Scientist: The surface this binder covers on ribosomal protein uL23 from Listeria monocytogenes serovar 1/2a spans strands, loops and helices, mixing hydrophobic side chains with charged ones. The minibinder has 69 residues and meets it with two helices and their connecting loop.

Target sequence: MDARDIIKRPVVTEESTSILDDKKYTFEVDTRATKTQVKYAVEEIFDVKVAKVNVMNYKGKLKRMGRYAGYTNKRRKAIVTVTADSKEIQFFEV

Starting binder: SPPGMSPAGRRRYARMLRLHIRVAKGHLPMLRTFIRRFPDRREAVRRTKATARRIEAMIARLERELAAQ

In silico complex, binder last:
Amino acid sequence: MDARDIIKRPVVTEESTSILDDKKYTFEVDTRATKTQVKYAVEEIFDVKVAKVNVMNYKGKLKRMGRYAGYTNKRRKAIVTVTADSKEIQFFEV
Amino acid sequence: SPPGMSPAGRRRYARMLRLHIRVAKGHLPMLRTFIRRFPDRREAVRRTKATARRIEAMIARLERELAAQ
Repeated sequence: MDARDIIKRPVVTEESTSILDDKKYTFEVDTRATKTQVKYAVEEIFDVKVAKVNVMNYKGKLKRMGRYAGYTNKRRKAIVTVTADSKEIQFFEV
Repeated sequence: SPPGMSPAGRRRYARMLRLHIRVAKGHLPMLRTFIRRFPDRREAVRRTKATARRIEAMIARLERELAAQ
């Protein structure tokens, strides 16, 4: 699967801008994507080195579809931790 | 800042604001790279541009709050 098929788009919410680490980036990814596929896709597209990938599935909203109920807009997200990024500066206490 | 905050509490609050600003600013290059590399994905690009505008607005709000400390 091509790197462009694995990474759907960047996602930024207030949760993803958490104080814990500014080296973490969130993406919506293909629902079949593995951690390894995400790692290499992000490294190729953004020219960074990835230390860690955590993936999460989201079922969307429960909706009634006729006589059935099901979840719409299933999504998979990945939180990617980078080890080295030329755009990142070591933290300094301000 | 929250009312009744001690001087040490105010320093911690300001540090938290500076960290949020740094993290928010750190996400903009990633968003801009996606926009440049994926021009064919019109909906994803539209959403990513909207996200970048929200982050820029958030940075401006946080910078104003920090200046008030």

Colleague: All the structures and binding effects here come from computation, not measurement. Each variant is built on the best design so far, the incumbent, and compared with it. Let's label target residues as such; the rest are the binder's.

Scientist: Pro29, in the first helix, has no stable target contact. Is p.Pro29Ala a stronger binder, a weaker binder, or no change?

Colleague: A stronger binder, by prediction, and it becomes the incumbent. Ala29 only grazes target Ile89, so the likely benefit is to the helix: proline lacks the amide hydrogen needed for helical hydrogen bonding.

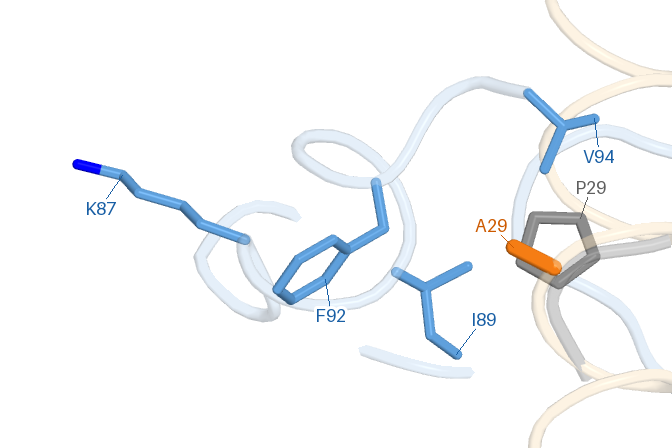
Close-up of p.Pro29Ala, with the old side chain gray, the new one orange, and target Lys87, Ile89, Phe92 and Val94 blue. The close-ups each come from a single predicted structure, whose polar contacts are dashed; the text goes by what most predictions agree on, which may be fewer bonds.

Scientist: Gly26 brushes target Tyr25 and Ile89, and Arg37 hydrogen-bonds to the backbone of target Ile45. How would you describe the impact of p.Gly26Ser with p.Arg37Leu?

Colleague: Negligible, the predictions say, so the incumbent stays. Ser26 hydrogen-bonds to target Tyr25, while Leu37 loses the arginine's bond and makes a backbone one to target Arg4. Gains and losses may cancel.

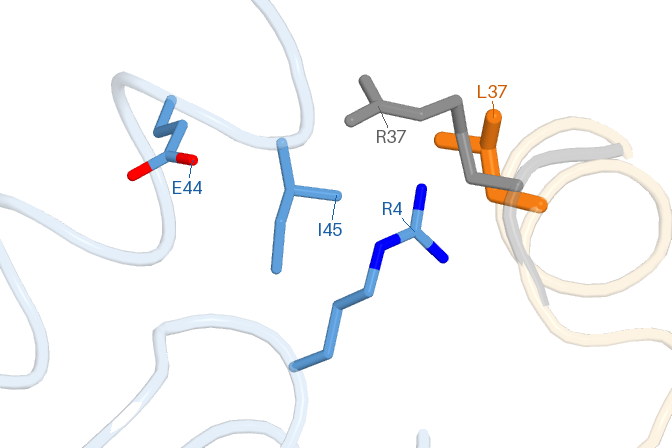
The p.Arg37Leu mutation beside target Arg4, Glu44 and Ile45.

Scientist: Phe34 rests against target Lys8, Arg9, Pro10 and Phe46, and loop residue Phe38 against target Arg4 and Ile45. How does p.Phe34Trp with p.Phe38Asp look for binding?

Colleague: Very poor; predicted binding deteriorates sharply, and both are dropped. The binder can't be placed reliably, so its new contacts are unknown. Enlarging one ring and replacing the other with a charge could each disrupt packing.

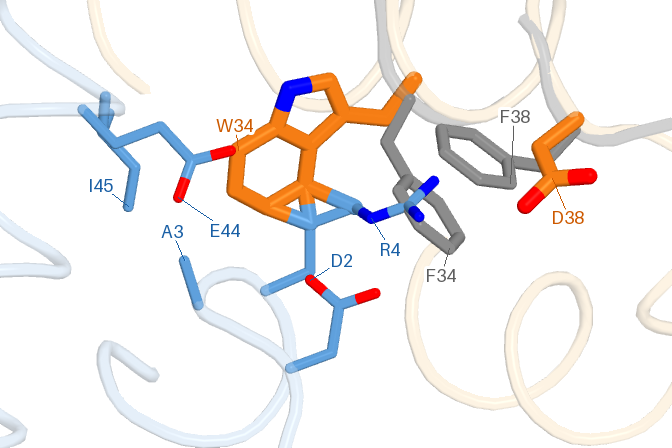
The p.Phe34Trp and p.Phe38Asp mutations, with the old binder overlaid on the new pose, near target Asp2, Ala3, Arg4, Glu44 and Ile45.

Scientist: Arg22 forms a salt bridge with target Asp22, while Arg47, in the second helix, lies against the like-charged target Arg9. Sort p.Arg22Gly with p.Arg47Glu: stronger, weaker or unchanged?

Colleague: Slightly stronger in the prediction, and both carry forward. Gly22 gives up its bridge, but Glu47 forms one with target Arg9. Turning repulsion into attraction plausibly helps, though neither mutation is assessed alone.

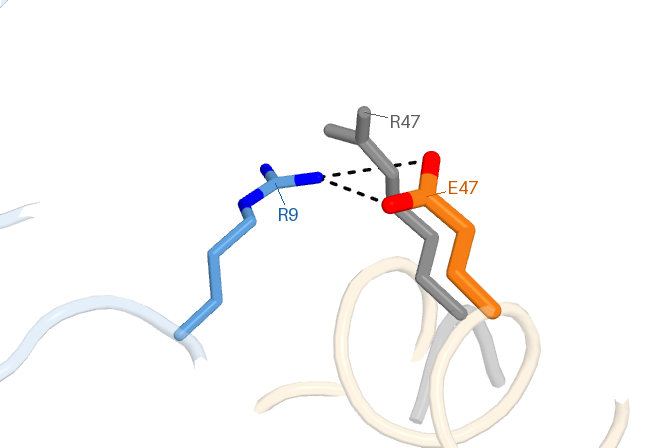
The p.Arg47Glu mutation beside target Arg9.

Scientist: Ala24 has no lasting contact, and Thr51 leans on target Val12. What impact does p.Ala24Val with p.Thr51Ala have?

Colleague: Negligible, as modelled, so the pair is set aside. Val24 just reaches target Thr17, and Ala51 lets go of target Val12. Both contacts may be too light to matter much.

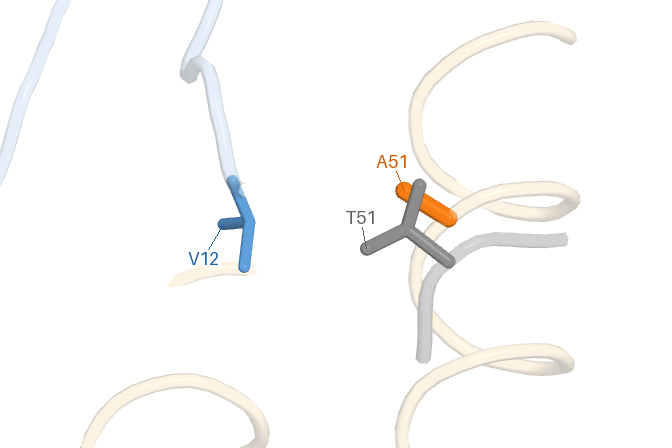
The p.Thr51Ala mutation with target Val12.

Scientist: Phe38 sits on target Arg4 and Ile45, and Ala44, in the second helix, on target Arg9. How does p.Phe38Trp with p.Ala44Gln look?

Colleague: Poor, with a large fall in computed binding; the incumbent stays. Both keep those partners and Trp38 adds target Ile7, but Met30 loses target Pro10 and Phe34 loses target Lys8. Extra bulk at either position may prise the neighbouring packing apart.

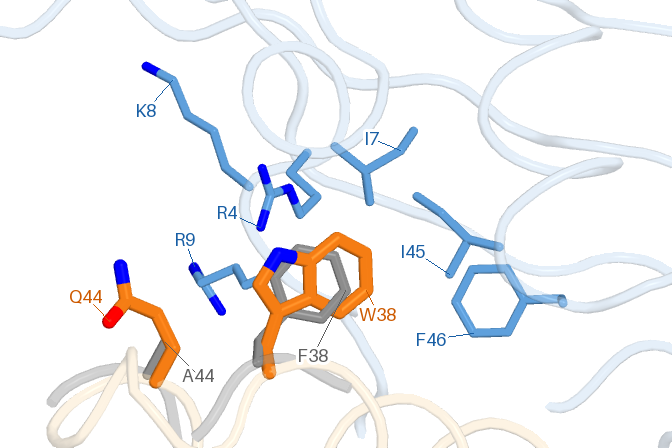
The p.Phe38Trp and p.Ala44Gln mutations among target Arg4, Ile7, Lys8, Arg9, Ile45 and Phe46.

Scientist: In the loop, Asp40 makes a salt bridge with target Arg4. Which bin takes p.Asp40Gln: stronger, weaker or no change?

Colleague: No change is predicted, and it isn't kept. Gln40 has no persistent contact, so the bridge seems dispensable, perhaps because water competes for those charges.

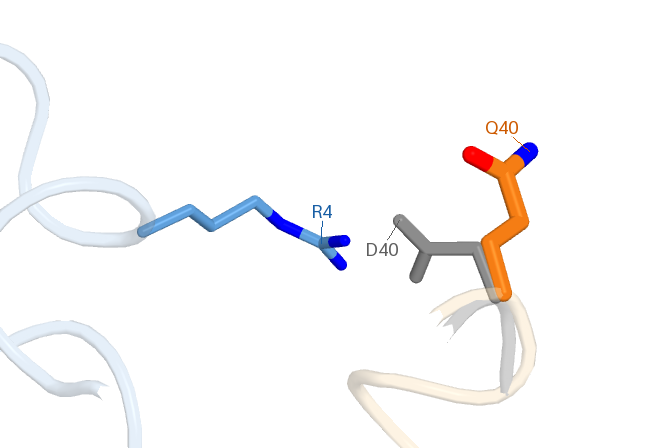
The p.Asp40Gln mutation near target Arg4.

Scientist: In the first helix, Leu28 has no regular partner and Thr33 touches target Phe46. How would you describe the effect of p.Leu28Tyr with p.Thr33Leu?

Colleague: Most likely negligible, going by the prediction, so neither is retained. Tyr28 reaches target Val94, and Leu33 touches target Phe46 and Glu93. The added partners lie at the end of the target chain, which may be too mobile to offer much grip.

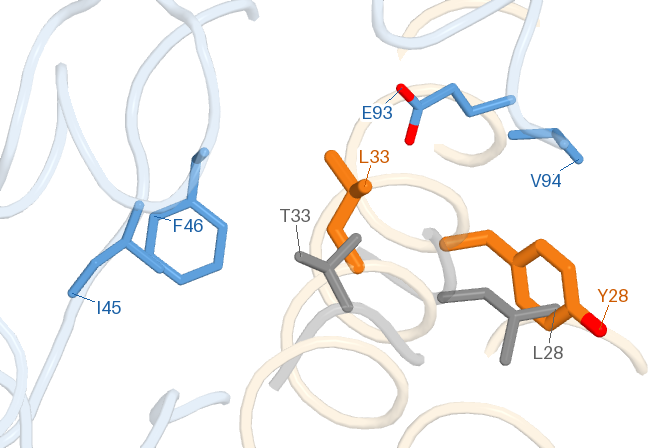
The p.Thr33Leu and p.Leu28Tyr mutations with target Ile45, Phe46, Glu93 and Val94.

Scientist: In the incumbent, Ala29 contacts target Phe91. How does p.Ala29Trp look for binding?

Colleague: Unremarkable, with predicted binding about the same, so alanine stays. Trp29 spreads over target Phe46, Val48, Glu88, Phe91 and Phe92, but Arg37 loses its bond to target Ile45 and Asp40 its bridge to target Arg4. Such losses may offset the broader packing.

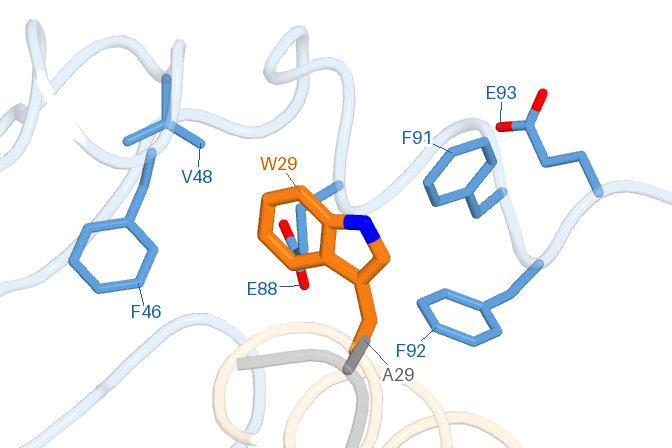
The p.Ala29Trp mutation among target Phe46, Val48, Glu88, Phe91, Phe92 and Glu93.

Scientist: His20, earlier in that helix, lies against target Ile19. Is p.His20Val stronger, weaker or no different?

Colleague: No different, as computed, and it isn't adopted. Val20 meets target Leu20 instead, while His27 picks up target Ile19. This end of the interface seems able to exchange partners cheaply.

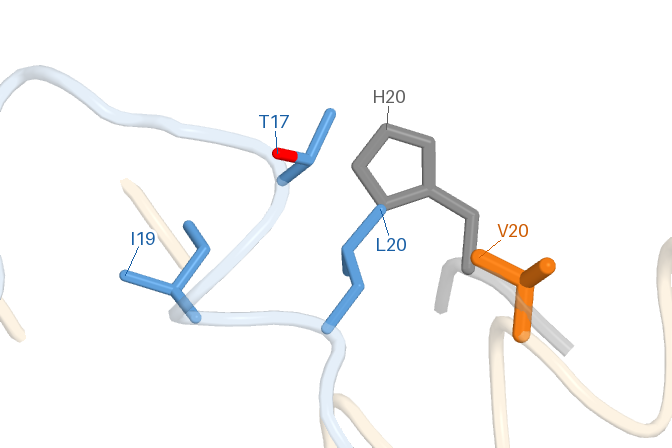
The p.His20Val mutation near target Thr17, Ile19 and Leu20.

Scientist: Ala24 still lacks a stable contact, and Thr48, in the second helix, rests on target Pro10. What is the impact of p.Ala24Val with p.Thr48Ser?

Colleague: Slightly positive, the predictions suggest, and this becomes the incumbent. Val24 skims target Thr17, Ser48 only brushes target Pro10, and His20 gains a hydrogen bond to the backbone of target Thr17. That bond also appears in the neutral Val24 variant, so the contacts don't clearly explain the gain.

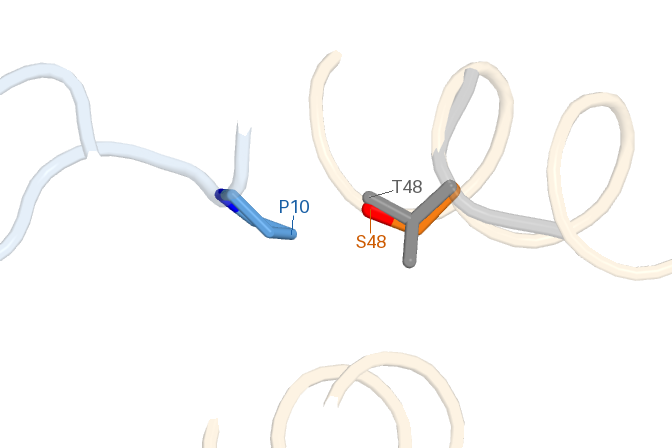
The p.Thr48Ser mutation beside target Pro10.

Scientist: Lys25, in the first helix, touches target Phe92, and Asp40 pairs with target Arg4. How does p.Lys25Val with p.Asp40Trp look?

Colleague: Unremarkable; modelled binding holds level, and the incumbent stays. Val25 still touches target Phe92, and Trp40 lies against target Arg4. Again, the salt bridge appears optional.

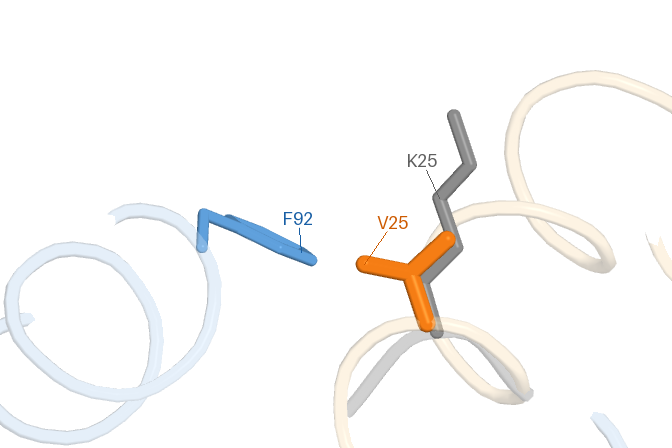
The p.Lys25Val mutation beside target Phe92.

Scientist: In the second helix, Glu43 has no settled target partner, while Thr51 contacts target Val12. Sort p.Glu43Arg with p.Thr51Ala: stronger, weaker or no change?

Colleague: No change is expected, so neither carries forward. Arg43 finds no partner either, and Ala51 keeps only a glancing contact with target Val12. Neither position seems to bear much load.

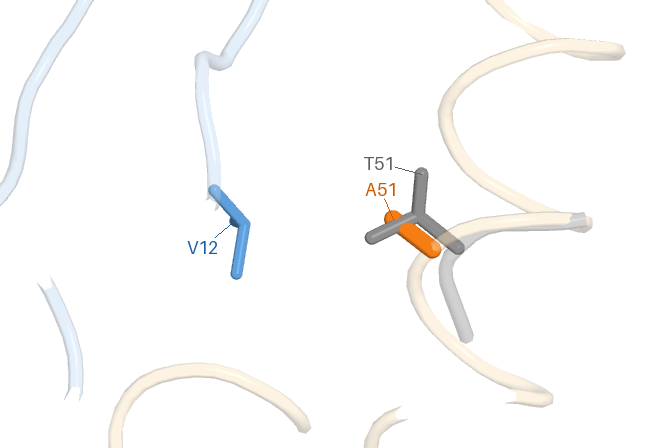
The p.Thr51Ala mutation near target Val12.

Scientist: Ala29 touches target Phe91, and Arg37 hydrogen-bonds to target Arg4 and Ile45. How would you describe the impact of p.Ala29Pro with p.Arg37Leu?

Colleague: Negative, by prediction, and both are dropped. Pro29 keeps the contact, Leu37 keeps only the backbone bond to target Arg4, and Met30 loses target Pro10 and Phe27. I suspect proline distorts the helix, since replacing it alone helps and Leu37 appears in a neutral variant.

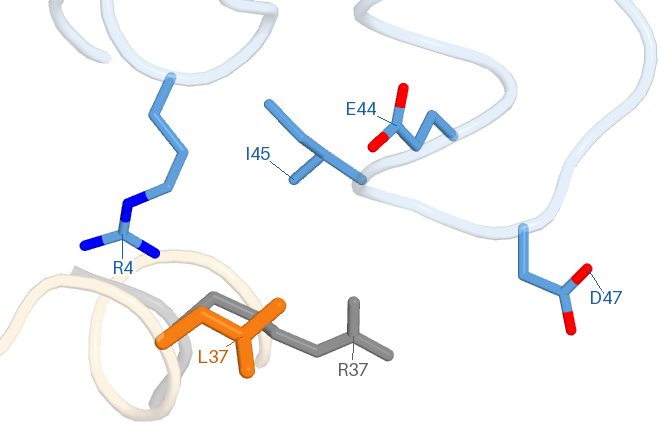
The p.Arg37Leu mutation with target Arg4, Glu44, Ile45 and Asp47.

Scientist: In the first helix, Leu31 covers target Pro10 and Val12, while Arg32 has no consistent contact. How does p.Leu31Val with p.Arg32Leu look?

Colleague: Unremarkable, with computed binding unchanged and the incumbent retained. The shorter Val31 holds only target Pro10, and Leu32 reaches target Phe92. Either the trimming costs little or the new contact compensates.

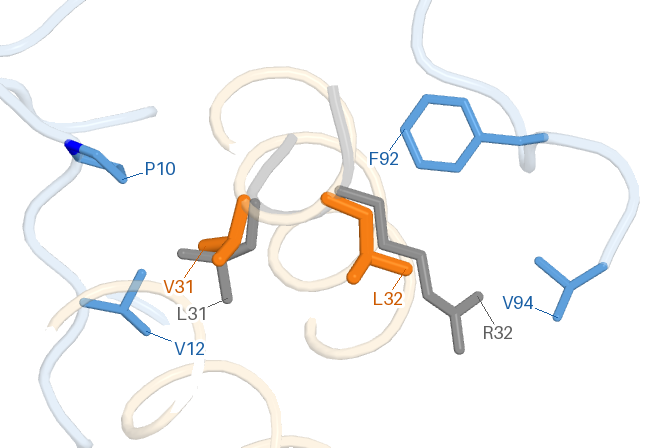
The p.Leu31Val and p.Arg32Leu mutations with target Pro10, Val12, Phe92 and Val94.

Scientist: Take that same Leu31, on target Pro10 and Val12. Is p.Leu31Trp stronger, weaker or unchanged?

Colleague: Weaker, in the prediction, so leucine stays. Trp31 keeps both partners and adds target Val11, but His20 loses target Thr17 and Ile19, and Val23 loses target Thr17. The large ring probably displaces that stretch of helix.

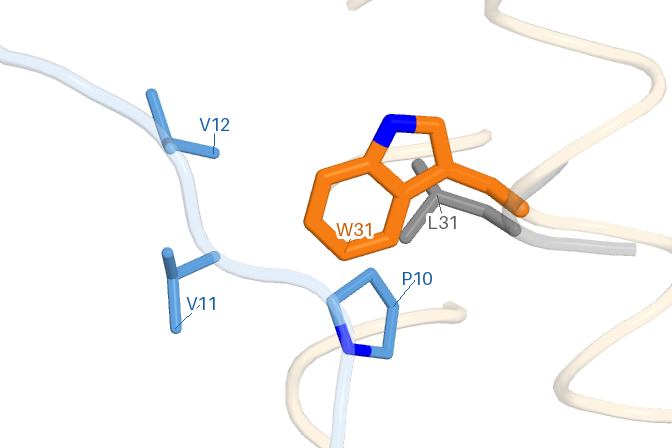
The p.Leu31Trp mutation beside target Pro10, Val11 and Val12.

Scientist: Neither Gly22 nor Glu43 keeps in contact with the target. What impact does p.Gly22Ala with p.Glu43Arg have?

Colleague: Negligible, as modelled, and neither is kept. The new side chains don't engage the target either. Alanine usually suits a helix better than glycine, but no benefit shows in this pair.

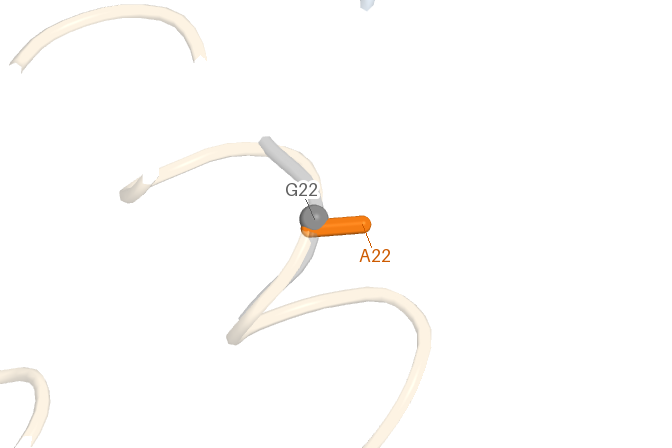
The p.Gly22Ala mutation, with no target residue near enough to draw.

Scientist: Phe34, in the first helix, now lies across target Lys8, Arg9 and Pro10. How does p.Phe34Trp look by itself?

Colleague: Very poor; predicted binding drops steeply, and phenylalanine stays. Trp34 touches target Arg9, Pro10 and Phe46 but loses target Lys8, while His20 and Arg37 each lose a hydrogen bond. The site seems to fit phenylalanine closely. This could account for the earlier result with p.Phe38Asp, whose own effect remains unknown.

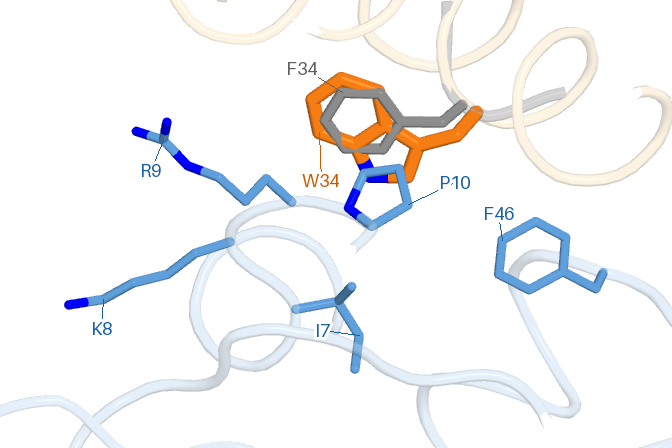
The p.Phe34Trp mutation among target Ile7, Lys8, Arg9, Pro10 and Phe46.

Scientist: Which design ranks best overall?

Colleague: The one carrying p.Arg22Gly, p.Ala24Val, p.Pro29Ala, p.Arg47Glu and p.Thr48Ser. Its predicted binding is far better than the starting binder's, and its interface is modelled with confidence.

Final binder: SPPGMSPAGRRRYARMLRLHIGVVKGHLAMLRTFIRRFPDRREAVRESKATARRIEAMIARLERELAAQ

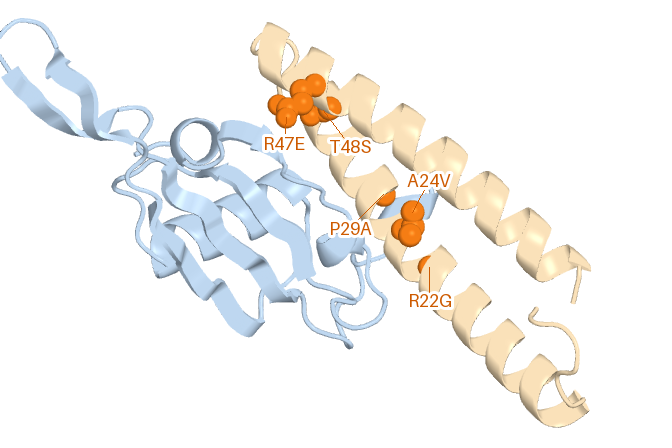
The whole final complex, with the target pale blue, the binder pale orange, and side chains that differ from the start as orange spheres.

Scientist: So what does this target want from a binder?

Colleague: The predictions favor a closely fitted hydrophobic centre: Phe34 over target Lys8, Arg9 and Pro10, a modest aliphatic side chain at 31 against target Pro10, and Phe38 on target Arg4 and Ile45. Met30 covers target Tyr25, Phe27 and Phe46, while His27 and Arg41 hydrogen-bond to the target backbone, though no variant tests those three binder positions.

They also favor a helix-friendly residue such as alanine at 29. More tentatively, since the gains are slight and come in pairs, they favor glutamate at 47 facing target Arg9, alongside Gly22, and Val24 with Ser48. Positions 20, 40, 43 and 51 appear tolerant. What they disfavor is proline at 29, tryptophan at 31 or 34, and enlarging 38 and 44 together. On this surface, a side chain that touches more target residues doesn't necessarily improve predicted binding.